# Reading a minibinder interface on D,D-heptose 1,7-bisphosphate phosphatase

The target is the bacterial enzyme D,D-heptose 1,7-bisphosphate phosphatase.

Target sequence: MRPAIFIDRDGTINTYIPHLTKPESLSLIAGSGEAIAKLNKAGFVVIVITNQSVISRGLLTEAGLQKIHKKLRDMLFMHKAVIDRIYFCPHHPDYGEHRICNCRKPSPGLIQQAIQDHGIDVKKSVVIGDNITDIKAGWAAGCSAALVLTGLGKQMLSKMDKNATNKLAYIGDNLLDVANQILKKNVVD

Starting minibinder, 63 residues: MLDKSERNYQKAAEIFRRYLKFKPPSDDLHKQLHELFFENDDDSYASEEGLEKAEKLVKEKEQ

This is the structural model for those sequences.
Amino acid sequence: MRPAIFIDRDGTINTYIPHLTKPESLSLIAGSGEAIAKLNKAGFVVIVITNQSVISRGLLTEAGLQKIHKKLRDMLFMHKAVIDRIYFCPHHPDYGEHRICNCRKPSPGLIQQAIQDHGIDVKKSVVIGDNITDIKAGWAAGCSAALVLTGLGKQMLSKMDKNATNKLAYIGDNLLDVANQILKKNVVD
Amino acid sequence: MLDKSERNYQKAAEIFRRYLKFKPPSDDLHKQLHELFFENDDDSYASEEGLEKAEKLVKEKEQ
């Protein structure tokens, strides 16, 4: 079984934009490419887990989302960084036909699917995100969890009680800071 | 559940990870793989033909 890094998209890899619908609106947060490249070279499977309610809201098609994800991978590829797989949840409790699902974070459903699909060692795996929902999804799946302070992370940290904060394996200024902390603690051949 | 373009990208990522193991790295191969994976007319990643070319290029360098 292989160790994985499960990474939130918006506010963690790329700059947070409400209802991002255009590939040209993507902008990497400084250090994201380097972070993912380091995780690749260290032998982690790198998997994106993202809630994309823009689809259920009728603002974006799945084909449009594929264009956004192609652009994201293109930008990362220029940094010699690879995302092995992208999982998304198109649902939202307030919009669309499917108002209840097993995939929208904080549900661990997409992480659990990725674990099964890729033969992941959850005990060696970390979920990284800027939102409490990422953290809860990771814990529910049996992963360690890390909070980045980009995107919504500072706001989310101020809302977490001490027990939740103490349970976090890592807190970092950005994805690169978290990646460096993971790599110092976990040498993966 | 799956992004429908993910199958082709998954194959591309596997090829790219083999390239990442090269010592020394090849900027020419990196550019060639970029063109094959991302510079195409449709919304998907590399075509089957592009993946076959990428596989050949990486195999040649591994030998």

The site follows a target helix bearing Lys70, Arg73, Asp74, Phe77 and Met78, continues from Lys80 to Arg85, and takes in nearby Asn40 and Phe44. All structures and binding effects here are computed, not measured.

Each mutant is built on the running best and compared with it.

## M1Q + E14K

What follows from changing the binder's first residue and reversing a charge in helix 1?

Prediction: Computed binding rises sharply, and both changes carry forward. Neither position holds a steady target contact before or after. Binder His30 gains packing against target Met78, and binder Phe38 a backbone hydrogen bond to target Lys70, so the benefit may be indirect.

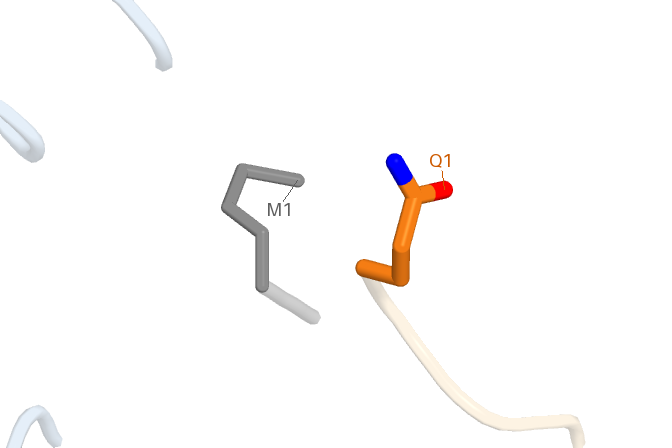
M1Q, with the old binder overlaid on the new pose, the old side chain gray and the new orange; target residues, otherwise blue, are too distant to appear. Throughout, dashed lines are the polar contacts of just the one model drawn; a bond that most other predictions lack is treated as absent in the text.

## Y9R

How does arginine fare in helix 1, opposite target Arg73?

Prediction: Y9R is predicted to bind better and joins the running best. Tyrosine packs against target Arg73 and hydrogen-bonds to the Ile83 backbone, whereas arginine brings like charges together. That does not explain the gain, though new packing elsewhere, including binder Gln10 against target Arg85, may contribute.

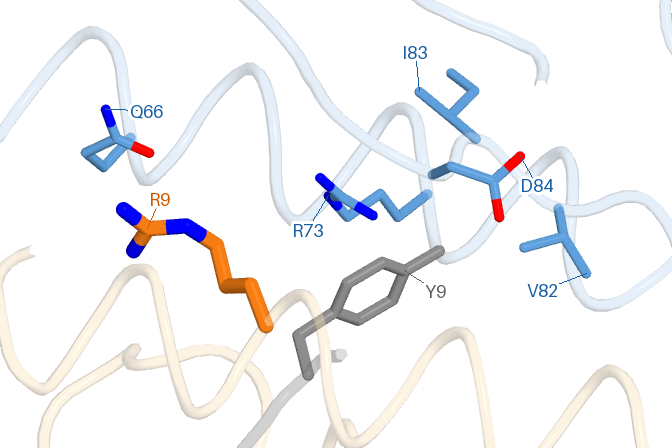
Y9R beside target Arg73, Val82 and Ile83.

## R17Y + H30L

What happens with tyrosine in helix 1 and leucine in helix 2?

Prediction: The pair comes out behind in the prediction and is dropped. Binder Tyr17 hydrogen-bonds to target Asn40 and Asp84, but lacks arginine's salt bridge to Asp84 and its bonds to the target backbone. Binder Leu30 still touches target Phe77, without histidine's hydrogen bond or Met78 contact. Either loss could matter.

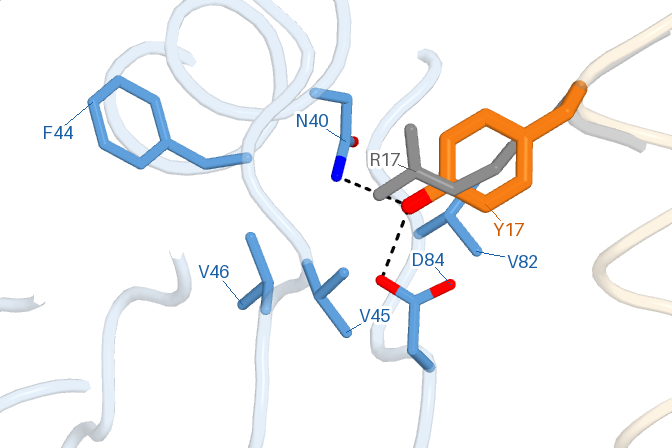
R17Y among target Asn40, Phe44 and Asp84.

## R9Y + Q10D

Suppose tyrosine returns to helix 1 with an aspartate next door?

Prediction: This mutant is far inferior by the score and is set aside. Binder Tyr9 regains its bond to the target Ile83 backbone, and Asp10 replaces glutamine's packing against target Arg85 with a salt bridge. These attractive contacts accompany losses at binder Glu6, His30 and Phe38, which may outweigh them.

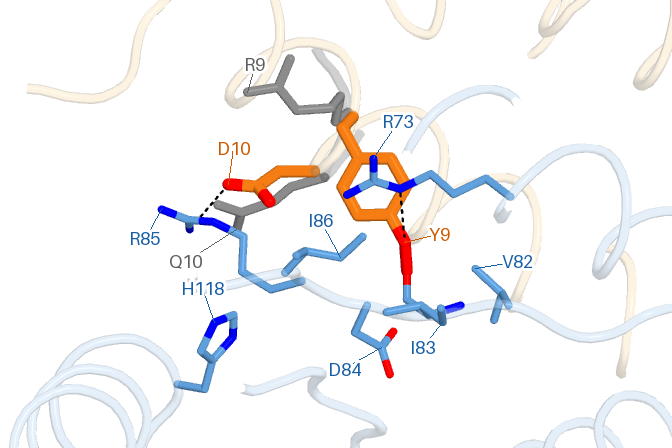
R9Y + Q10D facing target Arg73, Ile83 and Arg85.

## E6W + Y45E

What if helix 1 gains a ring while the loop after helix 2 gives one up?

Prediction: Computed binding drops steeply, so neither change stays. In the running best, binder Glu6 pairs with target Arg85 and binder Tyr45 rests against target Arg73. The mutant cannot be placed reliably, leaving the blame undivided.

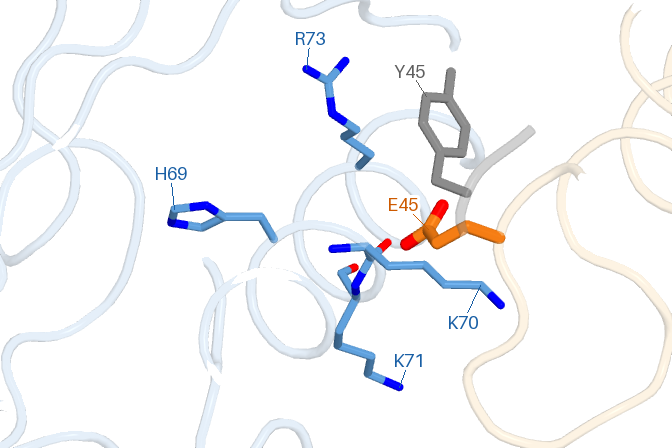
Y45E overlaid on the earlier pose, near target Lys70 and Arg73.

## L20Y

How does a larger, aromatic side chain suit binder position 20?

Prediction: L20Y is predicted to weaken binding greatly and is rejected. Leucine in helix 1 lies against target Lys80, while the tyrosine mutant has no dependable pose. The ring may be too bulky for this spot.

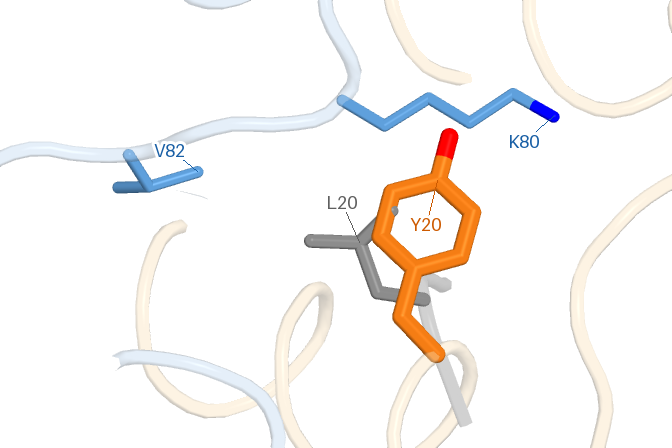
L20Y next to target Lys80 and Val82.

## Y19F + D43G

What comes of removing a helix 1 hydroxyl and a loop side chain?

Prediction: The pair comes out ahead in the prediction and becomes the running best. Binder Tyr19 only grazes target Lys80, and Phe19 has no lasting contact. Binder position 43 trades a salt bridge with target Lys67 for a backbone hydrogen bond to Lys70. Glycine's flexibility may help the loop settle, but neither change is tested alone.

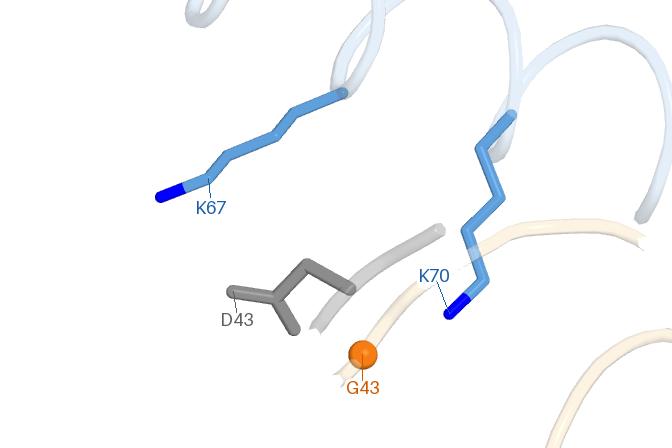
D43G with target Lys67 and Lys70.

## R9Y + P25Q

How does Tyr9 do alongside a glutamine in the loop between the binder's first two helices?

Prediction: The mutant is predicted to bind much worse and is not kept. Binder Pro25 merely brushes target Lys80, and glutamine makes no stable contact. Tyr9 again bonds to target Ile83, while binder Glu6 switches from target Arg85 to Arg73 and binder Gln10 also leaves Arg85, a possibly costly rearrangement.

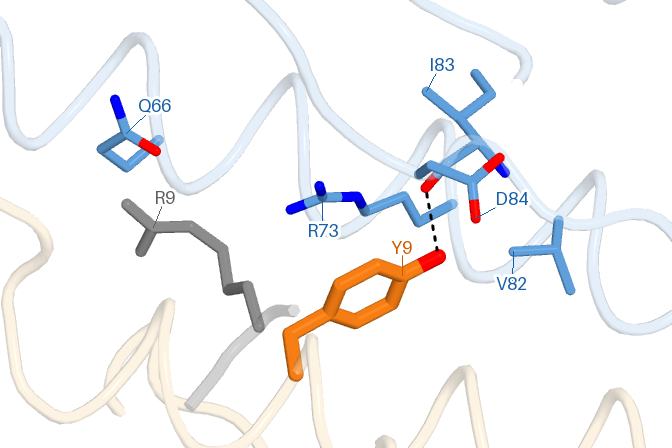
R9Y near target Arg73 and Ile83.

## R17Q

What does neutral glutamine do at binder position 17?

Prediction: Computed binding falls a long way, and arginine stays. From helix 1, it reaches the backbones of target Asn40 and Phe44 and forms a salt bridge with Asp84. Glutamine yields no trustworthy pose, plausibly because it lacks both the reach and the charge.

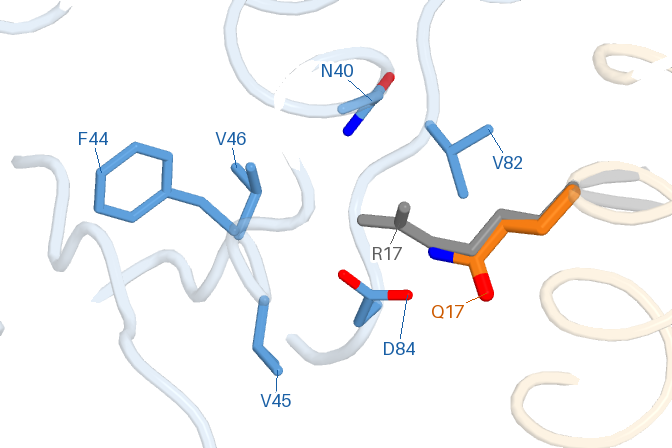
R17Q overlaid on the earlier pose, by target Asn40, Phe44 and Asp84.

## F38D

What about an acid in helix 2, close to target Lys70 and Arg73?

Prediction: F38D is far inferior by the score and is discarded. Phenylalanine packs across target Lys70, Arg73, Asp74 and Phe77, whereas the mutant's placement is uncertain. Aspartate probably forfeits that broad packing and may repel Asp74.

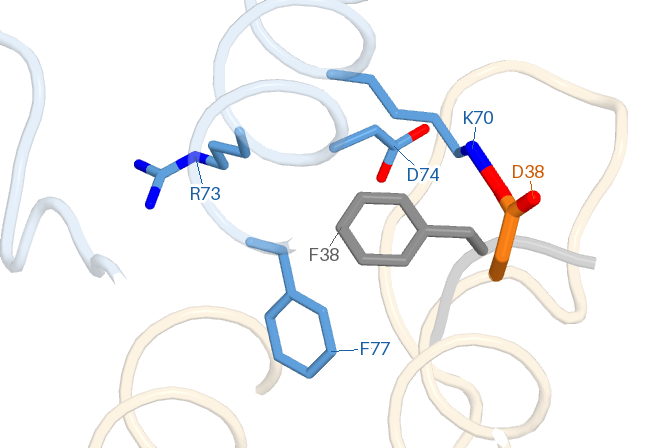
F38D amid target Lys70, Arg73, Asp74 and Phe77.

## E6M + F16R

Suppose helix 1 loses an acid and gains a base?

Prediction: These changes are predicted to weaken binding severely and are dropped. No convincing complex emerges. Methionine cannot reproduce binder Glu6's salt bridge to target Arg85, and arginine may be unwelcome where binder Phe16 nestles against target Phe77, Lys80 and Val82.

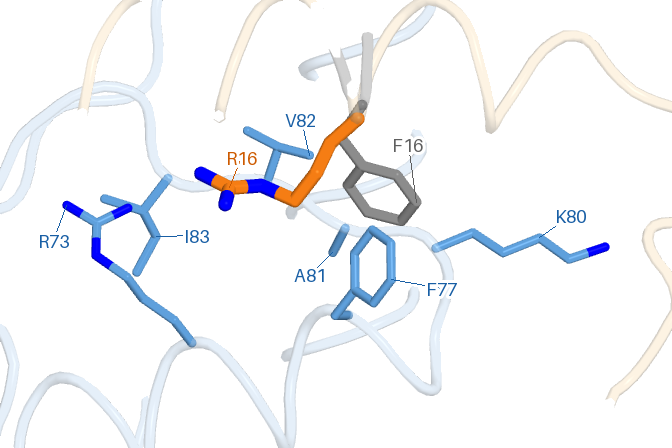
F16R facing target Phe77, Lys80 and Val82.

## L2E + F16W

How does a bigger ring in helix 1 combine with an acid near the binder's N-terminus?

Prediction: The mutant finishes far behind in the prediction and is left out. Its pose is unresolved. Binder Leu2 hardly meets target Arg85, so crowding where Phe16 touches target Phe77 and Val82 is the likelier cause, though unproven.

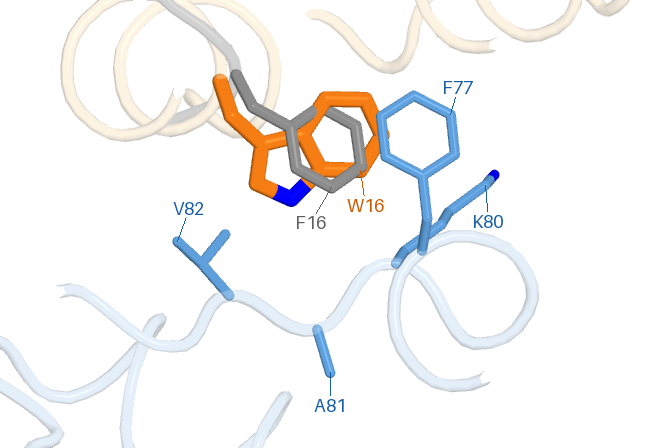
F16W overlaid on the earlier pose, against target Phe77, Lys80 and Val82.

## R9Y + L20A

What if binder Tyr9 comes with a smaller residue further along helix 1?

Prediction: Computed binding goes down sharply, and the running best stands. Tyrosine recovers its contacts with target Arg73 and Ile83, but alanine loses leucine's packing against target Lys80. Binder Gly43 also gives up its bond to target Lys70. Both losses may contribute.

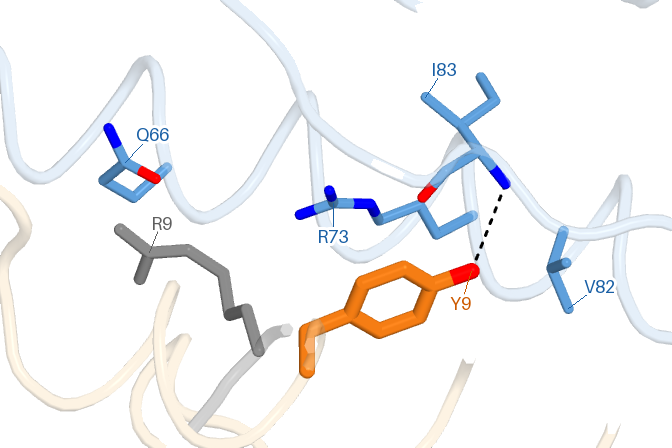
R9Y alongside target Gln66, Arg73 and Ile83.

## R17E + L20R

What results from reversing one helix 1 charge and adding another?

Prediction: The pair is predicted to bind far worse and is not adopted. The model settles on no clear pose. Repulsion is plausible at both places: glutamate replaces the binder's partner for target Asp84, and arginine replaces the leucine beside target Lys80.

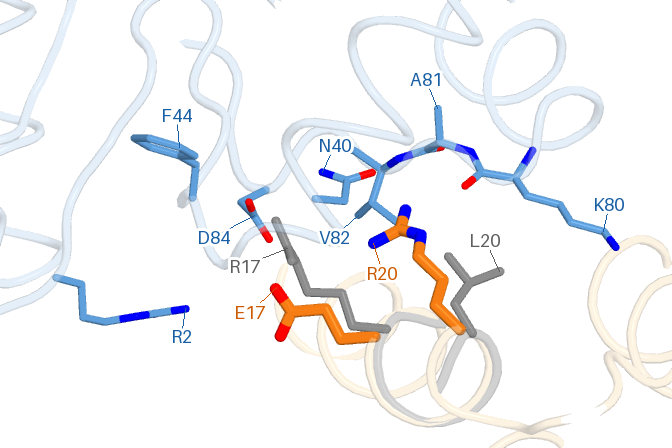
R17E + L20R overlaid on the earlier pose, near target Asn40, Lys80 and Asp84.

## H34Y + S44E

How do tyrosine in helix 2 and glutamate in the following loop compare?

Prediction: Computed binding is about level, so the running best is unchanged. Like histidine, binder Tyr34 hydrogen-bonds to target Asp74 and lies against Phe77 and Met78. Binder Glu44 loses serine's backbone bond to target Lys70. The changes may each be neutral, or may cancel.

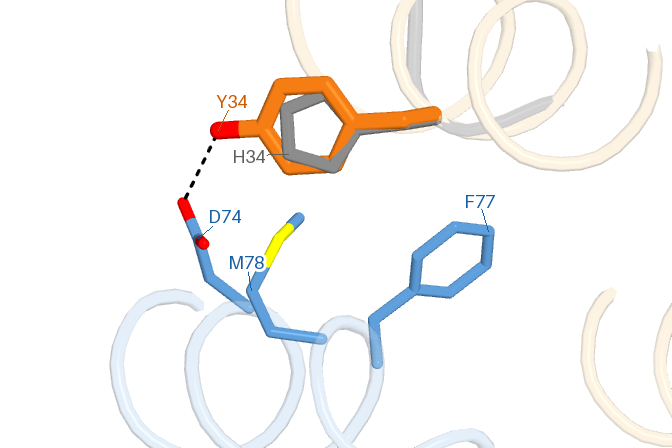
H34Y with target Asp74, Phe77 and Met78.

## F38W + Y45Q

What happens when a helix 2 ring grows and a loop ring goes?

Prediction: This mutant is much inferior by the score and is not retained. Binder Trp38 keeps phenylalanine's packing partners, but positions 38 and 43 lose their backbone bonds to target Lys70. Binder Gln45 scarcely reaches target Arg73, where tyrosine covers both Lys70 and Arg73, suggesting a looser hold on this helix.

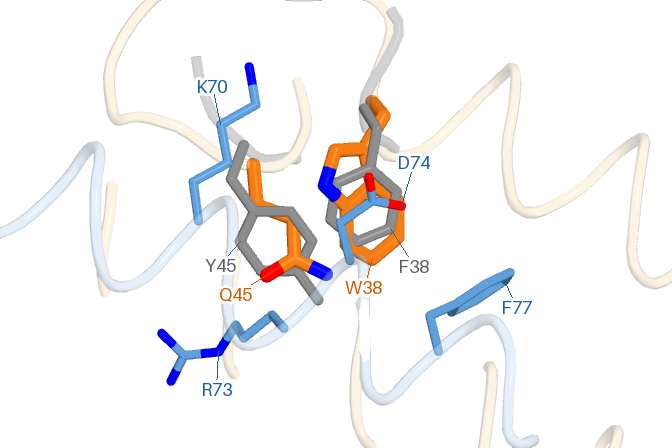
F38W + Y45Q around target Lys70, Arg73, Asp74 and Phe77.

## What the target wants

The overall best carries M1Q + Y9R + E14K + Y19F + D43G. It is predicted to bind far better than the start, with a confidently modelled interface.

Final sequence: QLDKSERNRQKAAKIFRRFLKFKPPSDDLHKQLHELFFENDDGSYASEEGLEKAEKLVKEKEQ

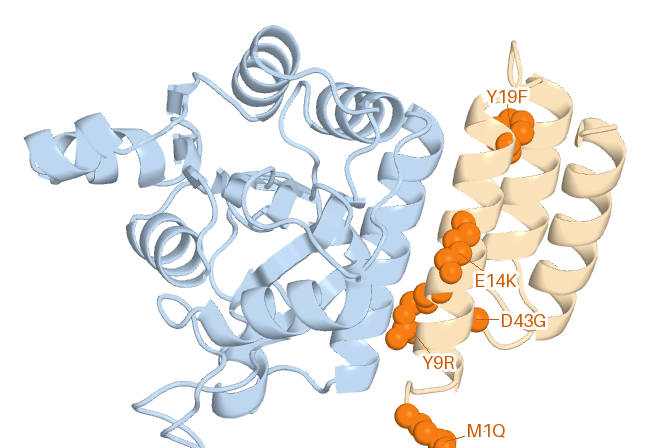
The final complex, with the target pale blue, the binder pale orange and side chains that differ from the start as orange spheres.

In binder helix 1, the predictions favor Arg17 for target Asp84 and the nearby backbone, and a medium-sized nonpolar Leu20 against target Lys80. They prefer arginine to tyrosine at position 9, for unclear reasons. Paired changes also support keeping the binder's Phe16 and acidic Glu6.

Further along the binder, they favor aromatic Phe38 across the target helix, with His30 and either histidine or tyrosine at 34 supplying packing and hydrogen bonds around target Phe77. The favored binder loop has Gly43, Tyr45 and backbone bonds to target Lys70. Apart from Phe38, these preferences rest on paired changes.

The predictions argue against replacing binder Arg17, putting bulkier or charged residues at 16 or 20, or exchanging the rings at 38 and 45 for acids or smaller polar groups. Even this highly charged site appears to reward nonpolar packing along its lysines and arginines.